# Mutating an antibody Fv against the addiction module toxin RelE

The target is the bacterial toxin RelE: MSKPAPVSVIETPEFLAATRRMMTDEERGLLVDYLAYNPVAGDLIPGTGGVRKLRWGLDGRGKRGGARVVYFYHSEAMPLFALTVYAKSERADLSQADRNDFRRLTAMLADAYTKGSKR

The starting Fv, numbered sequentially along each chain: VH: EVQLLESGGGLVQPGGSLRLSCAASGFEIFLYAIAWVRQAPGKGLEWVSRISGFIGFTHYADSVKGRFTISRDNSKNTLYLQMNSLRAEDTAVYYCAGNLDWVFRASGESEDLYLTHWGQGTLVTVSS VL: DIQMTQSPSSLSASVGDRVTITCRASQSISSLLAWYQQKPGKAPKLLIYKASSLQTGVPSRFSGSGSGTEFSLTISGLQPDDFATYYCQQFYTYTSTFGQGTKVEIK

Here is the predicted structure of the unmutated complex.
């Protein structure tokens, strides 16, 4: 089976800061590669306009199932946005206000990329 | 233009409470980690608390943990610091600050955790 | 957790002098260190990030160096506007910490 072409991944400053606390640069590279080839693997978060949450294992130190990766993917017409990461124990659910804030973000990003203008 | 503006400082008795506000303009606070940093008169800078972008995870210095609560209202684009059980050593100018030079990057190699933008500060005086 | 120690605590210098301020971390922080300038009654201003990168708008007479545990800020050709207090900051952890400051005074 040939894999589809990978999507472009943009890492936000928050994603970079969070991953530095939780994993090595090599592990972050593996996560980014995984997202690039599997953009819809994470579960959709309702009410966010396309934000997903993915369970990610942290190997090599005995930390299994330790991370939750939050990202936005709309279509192959725009890059995937790696937004943040947090430990499994830090948060259970997003509030309605959180989901509304994400929806505003995803609408802004989708609009910016469907117009073909980026400044 | 990008601005941070603190307010809510004043004189309060030990054991009292005060809520500081940091109004943001020119950017969405939802996207950024924002911190409170304080400076006692004639002293150096002390990091107090931060809230992360997006999910909003919070962290506190040991000196304030359990007494101070950072929060935000993204619809008002405003950050708050609720200060309870105030002590004389909490007397300081309180700044809100963040790294607001956020840039989308395809390769994502740099970390921007230093503080590029600061408010002007608000004075809290805890005295009987 | 990570202690940042600045030296000297103060210094006196003349316009035109070359001054160097040092900052030592209690553990390695890679190059994740910033330098700030603060004048009385004003908020701090970022000068240097990632140990050696000059912030936009900062004069080139400011330079930073170091990695690991030892860092320095150098001002080559001190100007009247440079008399201020300087702070280093580690941003290796969420809970960043500052050095105690170095006051640069006119001689």
């Amino acid at each position: 089976m040939s894999k589809p072409a990978p999507v472009s991944v943009i890492e936000t400053p928050e994603f970079l800061a969070a991953t530095r606390r939780m994993m090595t640069d090599e592990e972050r590279g593996l996560l980014v590669d995984y997202l690039a080839y599997n953009p819809v693997a994470g579960d959709l978060i309702p009410g966010t306009g396309g934000v997903r949450k993915l369970r990610w294992g942290l190997d090599g130190r005995g930390k299994r199932g330790g991370a939750r990766v939050v990202y936005f993917y709309h279509s192959e017409a725009m890059p995937l946005f790696a937004l943040t990461v947090y430990a499994k124990s830090e948060r259970a659910d997003l509030s309605q206000a959180d989901r509304n804030d994400f929806r505003r973000l995803t609408a802004m990003l989708a609009d910016a990329y469907t117009k073909g203008s980026k400044r | 233009e990008v601005q941070l503006l603190e307010s809510g400082g004043g004189l309060v008795q030990p054991g009292g409470s005060l809520r500081l506000s940091c109004a943001a303009s020119g950017f969405e606070i939802f996207l950024y980690a924002i911190a409170w940093v304080r400076q006692a008169p004639g002293k150096g800078l002390e990091w107090v608390s931060r809230i992360s972008g997006f999910i909003g995870f919070t962290h506190y210095a040991d000196s304030v943990k359990g007494r101070f609560t950072i929060s935000r209202d993204n619809s008002k684009n405003t950050l708050y610091l609720q200060m309870n059980s105030l002590r004389a050593e909490d007397t300081a100018v309180y700044y809100c600050a963040g790294n607001l030079d956020w840039v989308f990057r395809a390769s994502g190699e740099s970390e921007d955790l230093y503080l590029t933008h600061w408010g002007q500060g608000t004075l809290v005086t805890v005295s009987s | 957790d990570i202690q940042m120690t600045q030296s000297p605590s103060s210094l006196s210098a003349s316009v035109g002098d070359r001054v160097t301020i040092t900052c030592r971390a209690s553990q390695s922080i890679s190059s994740l260190l910033a330098w700030y300038q603060q004048k009385p009654g004003k908020a701090p201003k970022l000068l240097i990030y990632k140990a050696s990168s000059l912030q936009t708008g900062v004069p080139s007479r400011f330079s930073g160096s170091g990695s690991g545990t030892e860092f320095s800020l150098t001002i080559s050709g001190l100007q009247p506007d440079d008399f201020a207090t300087y702070y280093c900051q580690q941003f290796y952890t969420y809970t960043s910490t500052f050095g105690q400051g170095t006051k640069v005074e006119i001689k």

Every structure, gain, loss and neutral effect described here is a computational estimate, not a measurement.

## Heavy-chain S52G/W102Y/G108R

In CDR-H3, Trp102 packs against target Thr12 and Pro13, while Gly108 grazes target Glu11 and Leu16. Ser52 in CDR-H2 lies at the edge of target Glu14.

The predicted verdict is a loss, so the starting design remains the current lead. Tyr102 keeps Pro13 but gives up Thr12, and Gly52 and Arg108 make only faint contact. The smaller ring may cover too little surface, though any of the mutations could contribute.

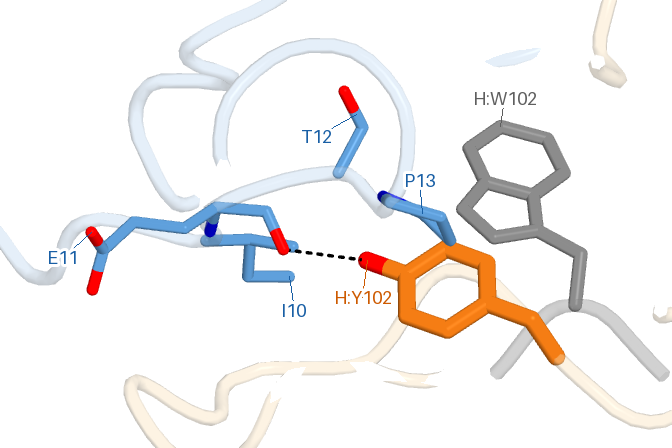
Heavy-chain W102Y near target Thr12 and Pro13, with the old side chain gray, the new one orange and target residues blue. Dashes in these pictures mark polar contacts in a single prediction; a bond that most other predictions lack is treated as absent in the text.

## Heavy-chain F54W/R105K

Phe54 in CDR-H2 sits among target Thr12, Glu14, Leu83, Phe102 and Leu105. Arg105 in CDR-H3 only brushes target Ile10.

Predicted affinity decreases relative to the current lead. Trp54 retains most of the packing but loses Thr12, while Lys105 stays peripheral. The larger indole may fit this largely hydrophobic pocket less well.

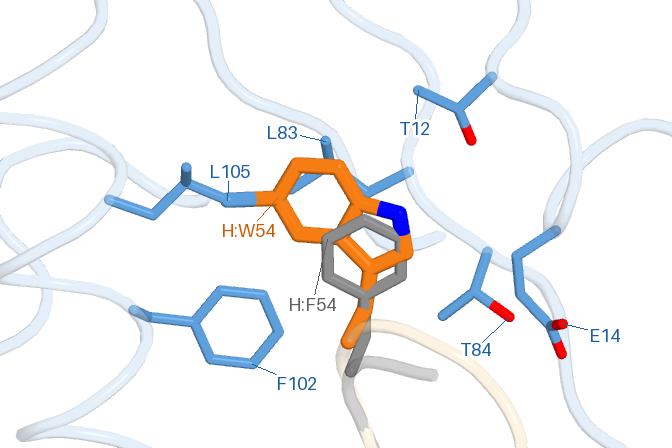
Heavy-chain F54W among target Thr12, Glu14, Leu83, Phe102 and Leu105.

## Heavy-chain I55V with light-chain L32Y

Heavy-chain Ile55 packs on target Phe102 and hydrogen-bonds through its backbone to target Arg91. Light-chain Leu32, in CDR-L1, rests against target Arg20.

This variant is expected to bind about equally well and is not kept. Val55 loses both interactions, Tyr32 still packs on Arg20, and heavy-chain Phe104 gains target Thr12. The changes may offset each other, or each may matter little.

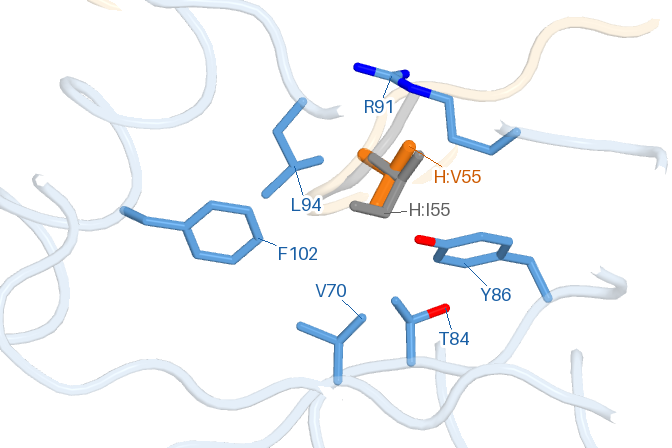
Heavy-chain I55V near target Thr84, Arg91, Leu94 and Phe102.

## Heavy-chain S52F/F54M

This pair enlarges Ser52, beside target Glu14, and puts a flexible chain in place of the Phe54 ring that contacts target Leu83, Phe102 and Leu105.

Under these mutations, computed affinity goes down sharply. No reliable binding arrangement emerges, so there are no new contacts to interpret. Crowding at 52 and loss of the ring at 54 are both possible causes.

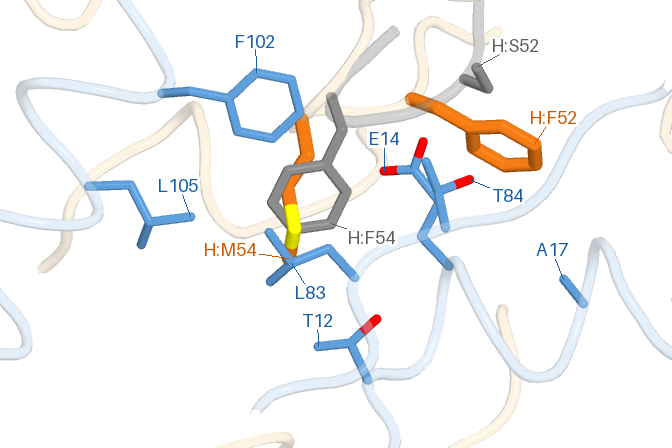
Heavy-chain F54M and S52F with target Glu14, Leu83, Phe102 and Leu105.

## Heavy-chain F54T

Here Phe54 alone changes, trading the ring that fills the pocket between target Thr12, Leu83 and Phe102 for a short, polar side chain.

The prediction is a large loss, and the Fv again cannot be placed with confidence. This single mutation shows how much depends on position 54, probably because the pocket needs hydrophobic bulk that threonine lacks.

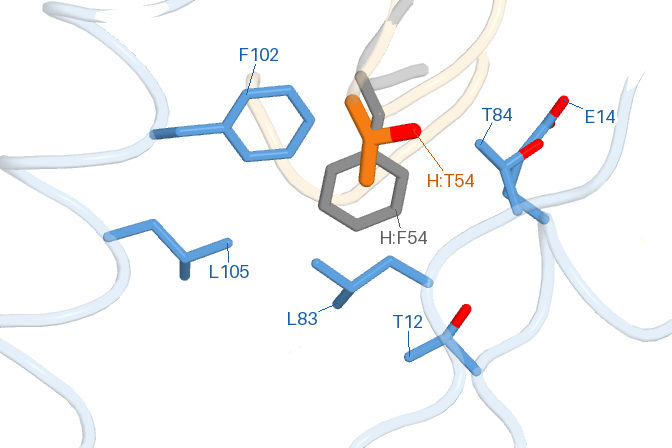
Heavy-chain F54T with target Thr12, Leu83, Phe102 and Leu105.

## Heavy-chain I55A/E111D with light-chain L32Y

Heavy-chain Ile55 contacts target Arg91 and Phe102. Target Arg20 forms a salt bridge with heavy-chain Glu111 in CDR-H3 and packs against light-chain Leu32.

Modelled affinity increases, and this variant becomes the current lead. Ala55 preserves the backbone hydrogen bond and Phe102 contact, and Tyr32 stays on Arg20. Asp111 keeps the salt bridge and packs on target Leu16 and Ala17, so the shorter acid may let the loop settle against that helix. Heavy-chain Arg72 also gains a salt bridge to target Asp101. No mutation can be credited alone.

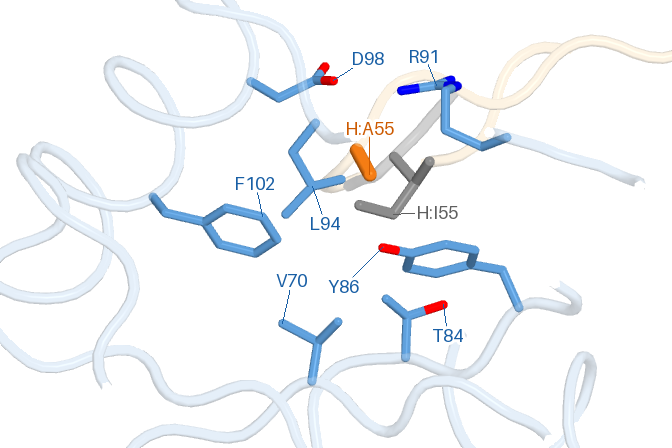
Heavy-chain I55A near target Tyr86, Arg91 and Phe102.

## Heavy-chain E28I/A55W/G56A

Glu28 in CDR-H1 forms a salt bridge with target Arg104. Ala55 contacts target Arg91 and Phe102, and Gly56 lies close to target Arg91 and Asp98.

The variant is predicted to bind worse and is dropped. Trp55 hydrogen-bonds to target Glu14, Thr84 and the Val85 backbone, while Ile28 trades the salt bridge for packing on target Leu105 and Met108. However, the Fv shifts, Ala56 has no stable partner, and heavy-chain Phe54 loses target Thr12. The new contacts apparently fail to repay the disruption.

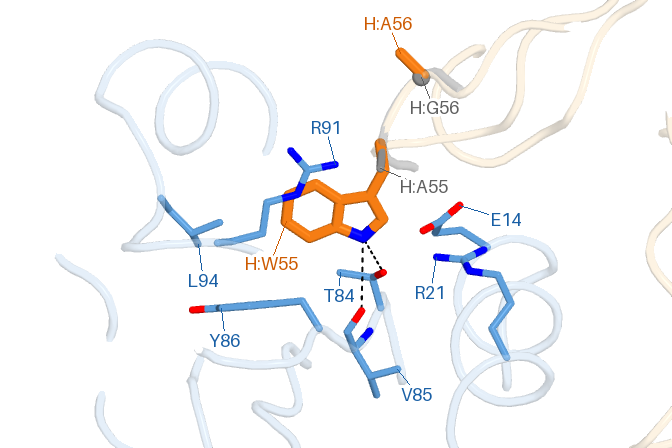
Heavy-chain A55W and G56A near target Glu14, Thr84, Tyr86 and Arg91, with the old binder laid onto the new pose.

## Heavy-chain F54L/G56R with light-chain Y92R

Heavy-chain Phe54 fills its pocket, and Gly56 skirts target Arg91 and Asp98. Light-chain Tyr92, in CDR-L3, makes a backbone hydrogen bond to target Arg20.

With these mutations, predicted affinity holds steady, and the current lead stays. Leu54 keeps target Leu83, Phe102 and Leu105 but loses Thr12 and Glu14. Arg56 forms salt bridges with target Asp98 and Asp101, whereas Arg92 brings positive charge close to Arg20. Gains and costs may cancel.

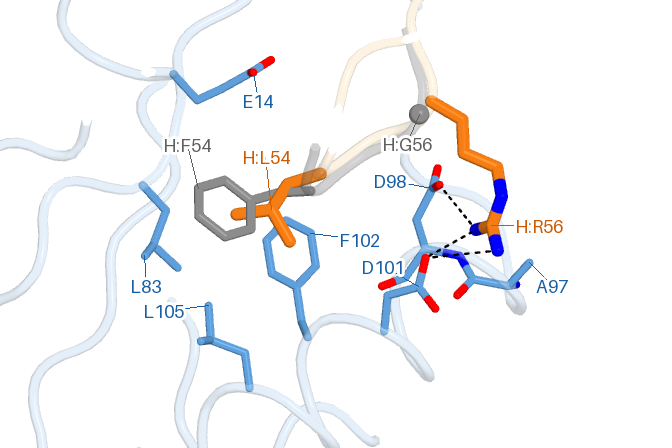
Heavy-chain F54L and G56R with target Leu83, Asp98, Asp101, Phe102 and Leu105.

## Heavy-chain A106G/S107T/S110L

In CDR-H3, Ala106 has no consistent target partner. Ser107 grazes target Glu11 and Leu16, and Ser110 grazes target Pro13 and Leu16.

The computed verdict is a loss, so the variant is set aside. Gly106 and Thr107 make no lasting contact, and Leu110 remains marginal. These contacts do not explain the decline.

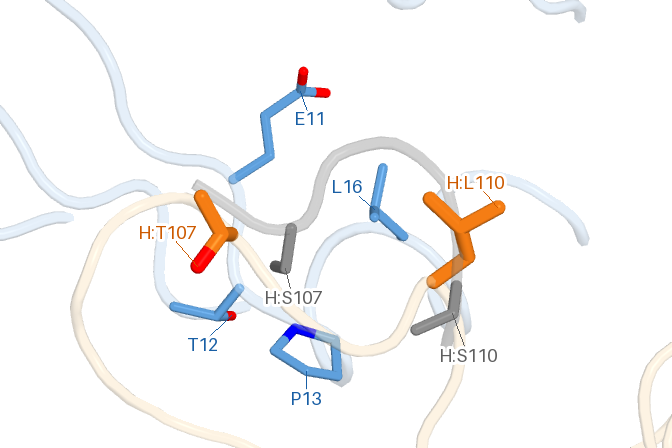
Heavy-chain S110L and S107T near target Glu11, Pro13 and Leu16.

## Heavy-chain F30Y with light-chain F91L

Heavy-chain Phe30, in CDR-H1, lies along target Asp101, Arg104, Leu105 and Met108. Light-chain Phe91 hydrogen-bonds through its backbone to target Arg20.

Expected affinity matches the current lead, which is retained. Tyr30 keeps its packing except on Met108, and Leu91 only brushes Arg20. The helix surface seems to accept either ring at 30, and the lost hydrogen bond appears dispensable in this pairing.

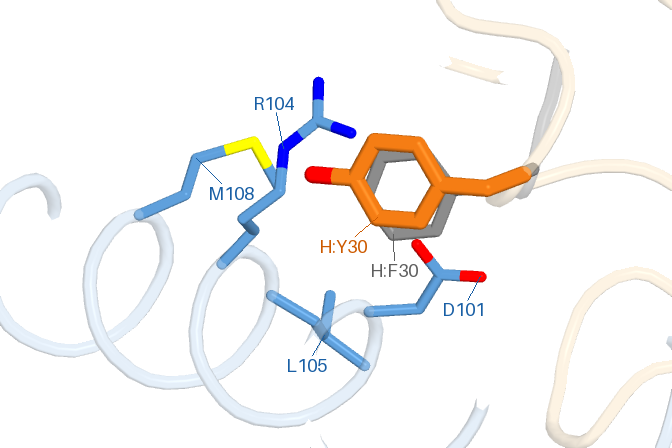
Heavy-chain F30Y beside target Asp101, Arg104, Leu105 and Met108.

## Heavy-chain F54Y/D111S/D112G

Phe54 occupies the hydrophobic pocket, and Asp111 pairs with target Arg20. Asp112 packs on target Pro13, near the like charge of target Glu14.

This variant is predicted to bind far worse and is discarded. Tyr54 hydrogen-bonds to target Thr12 and the Leu83 backbone, Ser111 replaces the salt bridge with a hydrogen bond, and Gly112 largely loses Pro13. Burying a hydroxyl, removing a charge pair and loosening the loop could each be costly.

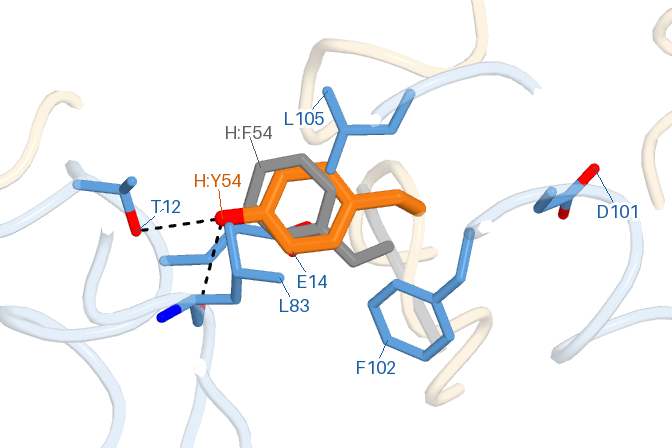
Heavy-chain F54Y among target Thr12, Glu14, Leu83 and Phe102.

## Light-chain Y94T

Tyr94 in CDR-L3 packs against target Arg21.

Under Y94T, modelled affinity falls steeply, so tyrosine stays. Thr94 scarcely reaches Arg21, and heavy-chain Asp111 loses target Ala17. An aromatic ring offers arginine a broad face to lie against, which threonine probably cannot replace.

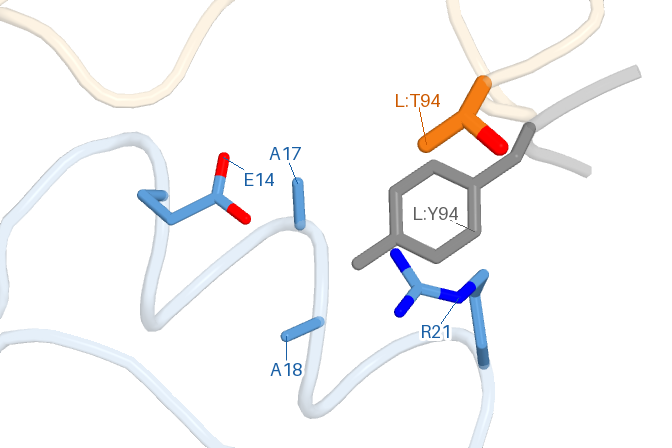
Light-chain Y94T near target Ala17, Ala18 and Arg21.

## Heavy-chain G53A/D112S

Both positions border target Glu14. Gly53 in CDR-H2 touches it only lightly, while Asp112 holds a negative charge nearby and packs on target Pro13.

The predicted verdict is a gain, giving a new current lead. Ala53 packs on Glu14, and Ser112 hydrogen-bonds to it while keeping the Pro13 contact that glycine largely lost. Replacing repulsion with a hydrogen bond plausibly helps, as may the added methyl, but their effects are not separated.

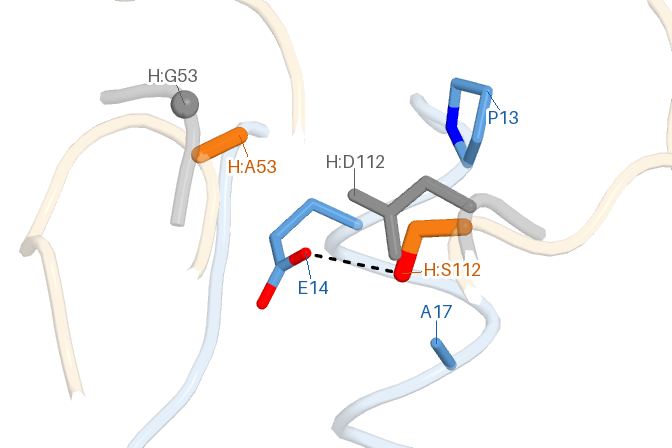
Heavy-chain D112S and G53A around target Pro13, Glu14 and Ala17.

## Heavy-chain V103P

Val103 in CDR-H3 packs against target Pro13.

Computed affinity increases relative to the current lead, and the mutation is carried forward. Pro103 packs on the same residue, so no new contact accounts for the gain. Proline may instead restrict the loop to a shape suited to binding.

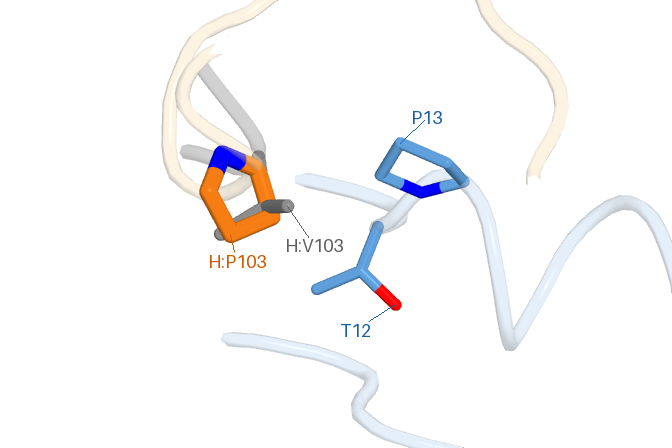
Heavy-chain V103P beside target Thr12 and Pro13.

## Heavy-chain E28Y/R50K/A53K

Glu28 forms a salt bridge with target Arg104. Arg50 in CDR-H2 forms another with target Glu14, against which Ala53 packs.

The variant is expected to bind much worse and is not kept. It yields no dependable complex, so the cause is uncertain. Both salt bridges are put at risk, and lysine may be too long for the space at 53.

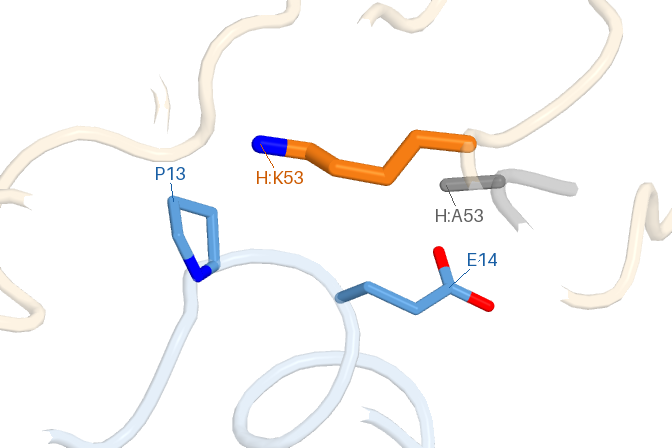
Heavy-chain A53K near target Pro13 and Glu14.

## The final design

The best design carries heavy-chain G53A/I55A/V103P/E111D/D112S and light-chain L32Y. It has a confidently modelled interface and is predicted to bind far better than the start.

Its sequence is: VH: EVQLLESGGGLVQPGGSLRLSCAASGFEIFLYAIAWVRQAPGKGLEWVSRISAFAGFTHYADSVKGRFTISRDNSKNTLYLQMNSLRAEDTAVYYCAGNLDWPFRASGESDSLYLTHWGQGTLVTVSS VL: DIQMTQSPSSLSASVGDRVTITCRASQSISSYLAWYQQKPGKAPKLLIYKASSLQTGVPSRFSGSGSGTEFSLTISGLQPDDFATYYCQQFYTYTSTFGQGTKVEIK

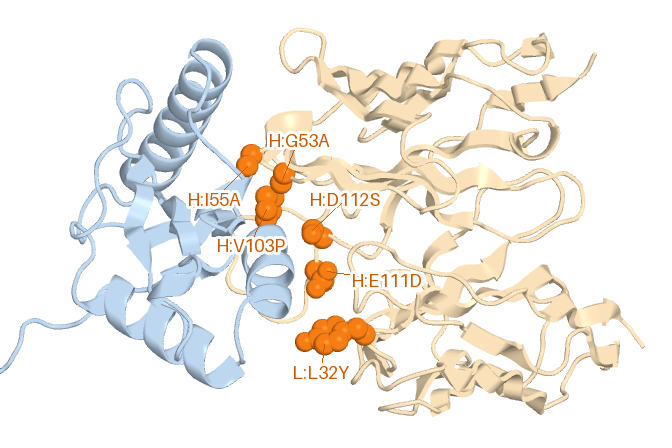
The final complex, with the target pale blue, the binder pale orange and side chains that differ from the start as orange spheres.

## What RelE wants from a binder

The predictions favor two aromatic anchors: heavy-chain Phe54 in the pocket lined by target Leu83, Phe102 and Leu105, and light-chain Tyr94 against target Arg21. Threonine at either is strongly disfavored. At 54, leucine is tolerated alongside other mutations, while tryptophan, tyrosine and methionine appear only in variants predicted to be weaker. Heavy-chain Phe30, Phe57 and Phe104 extend the packing to target Leu105, Tyr86 and Phe81, respectively.

Around target Glu14, the favored heavy chain supplies positive Arg50, small Ala53 and neutral, hydrogen-bonding Ser112. It also places acids at 111 and 28 opposite target Arg20 and Arg104, alanine at 55 beside target Arg91, and proline at 103 against target Pro13. Apart from that proline, these choices are supported only in combination.

The predictions argue against shrinking the anchors and, more tentatively, against bulky residues at heavy-chain 52, 53 and 55, negative charge beside target Glu14, and giving up the salt bridges.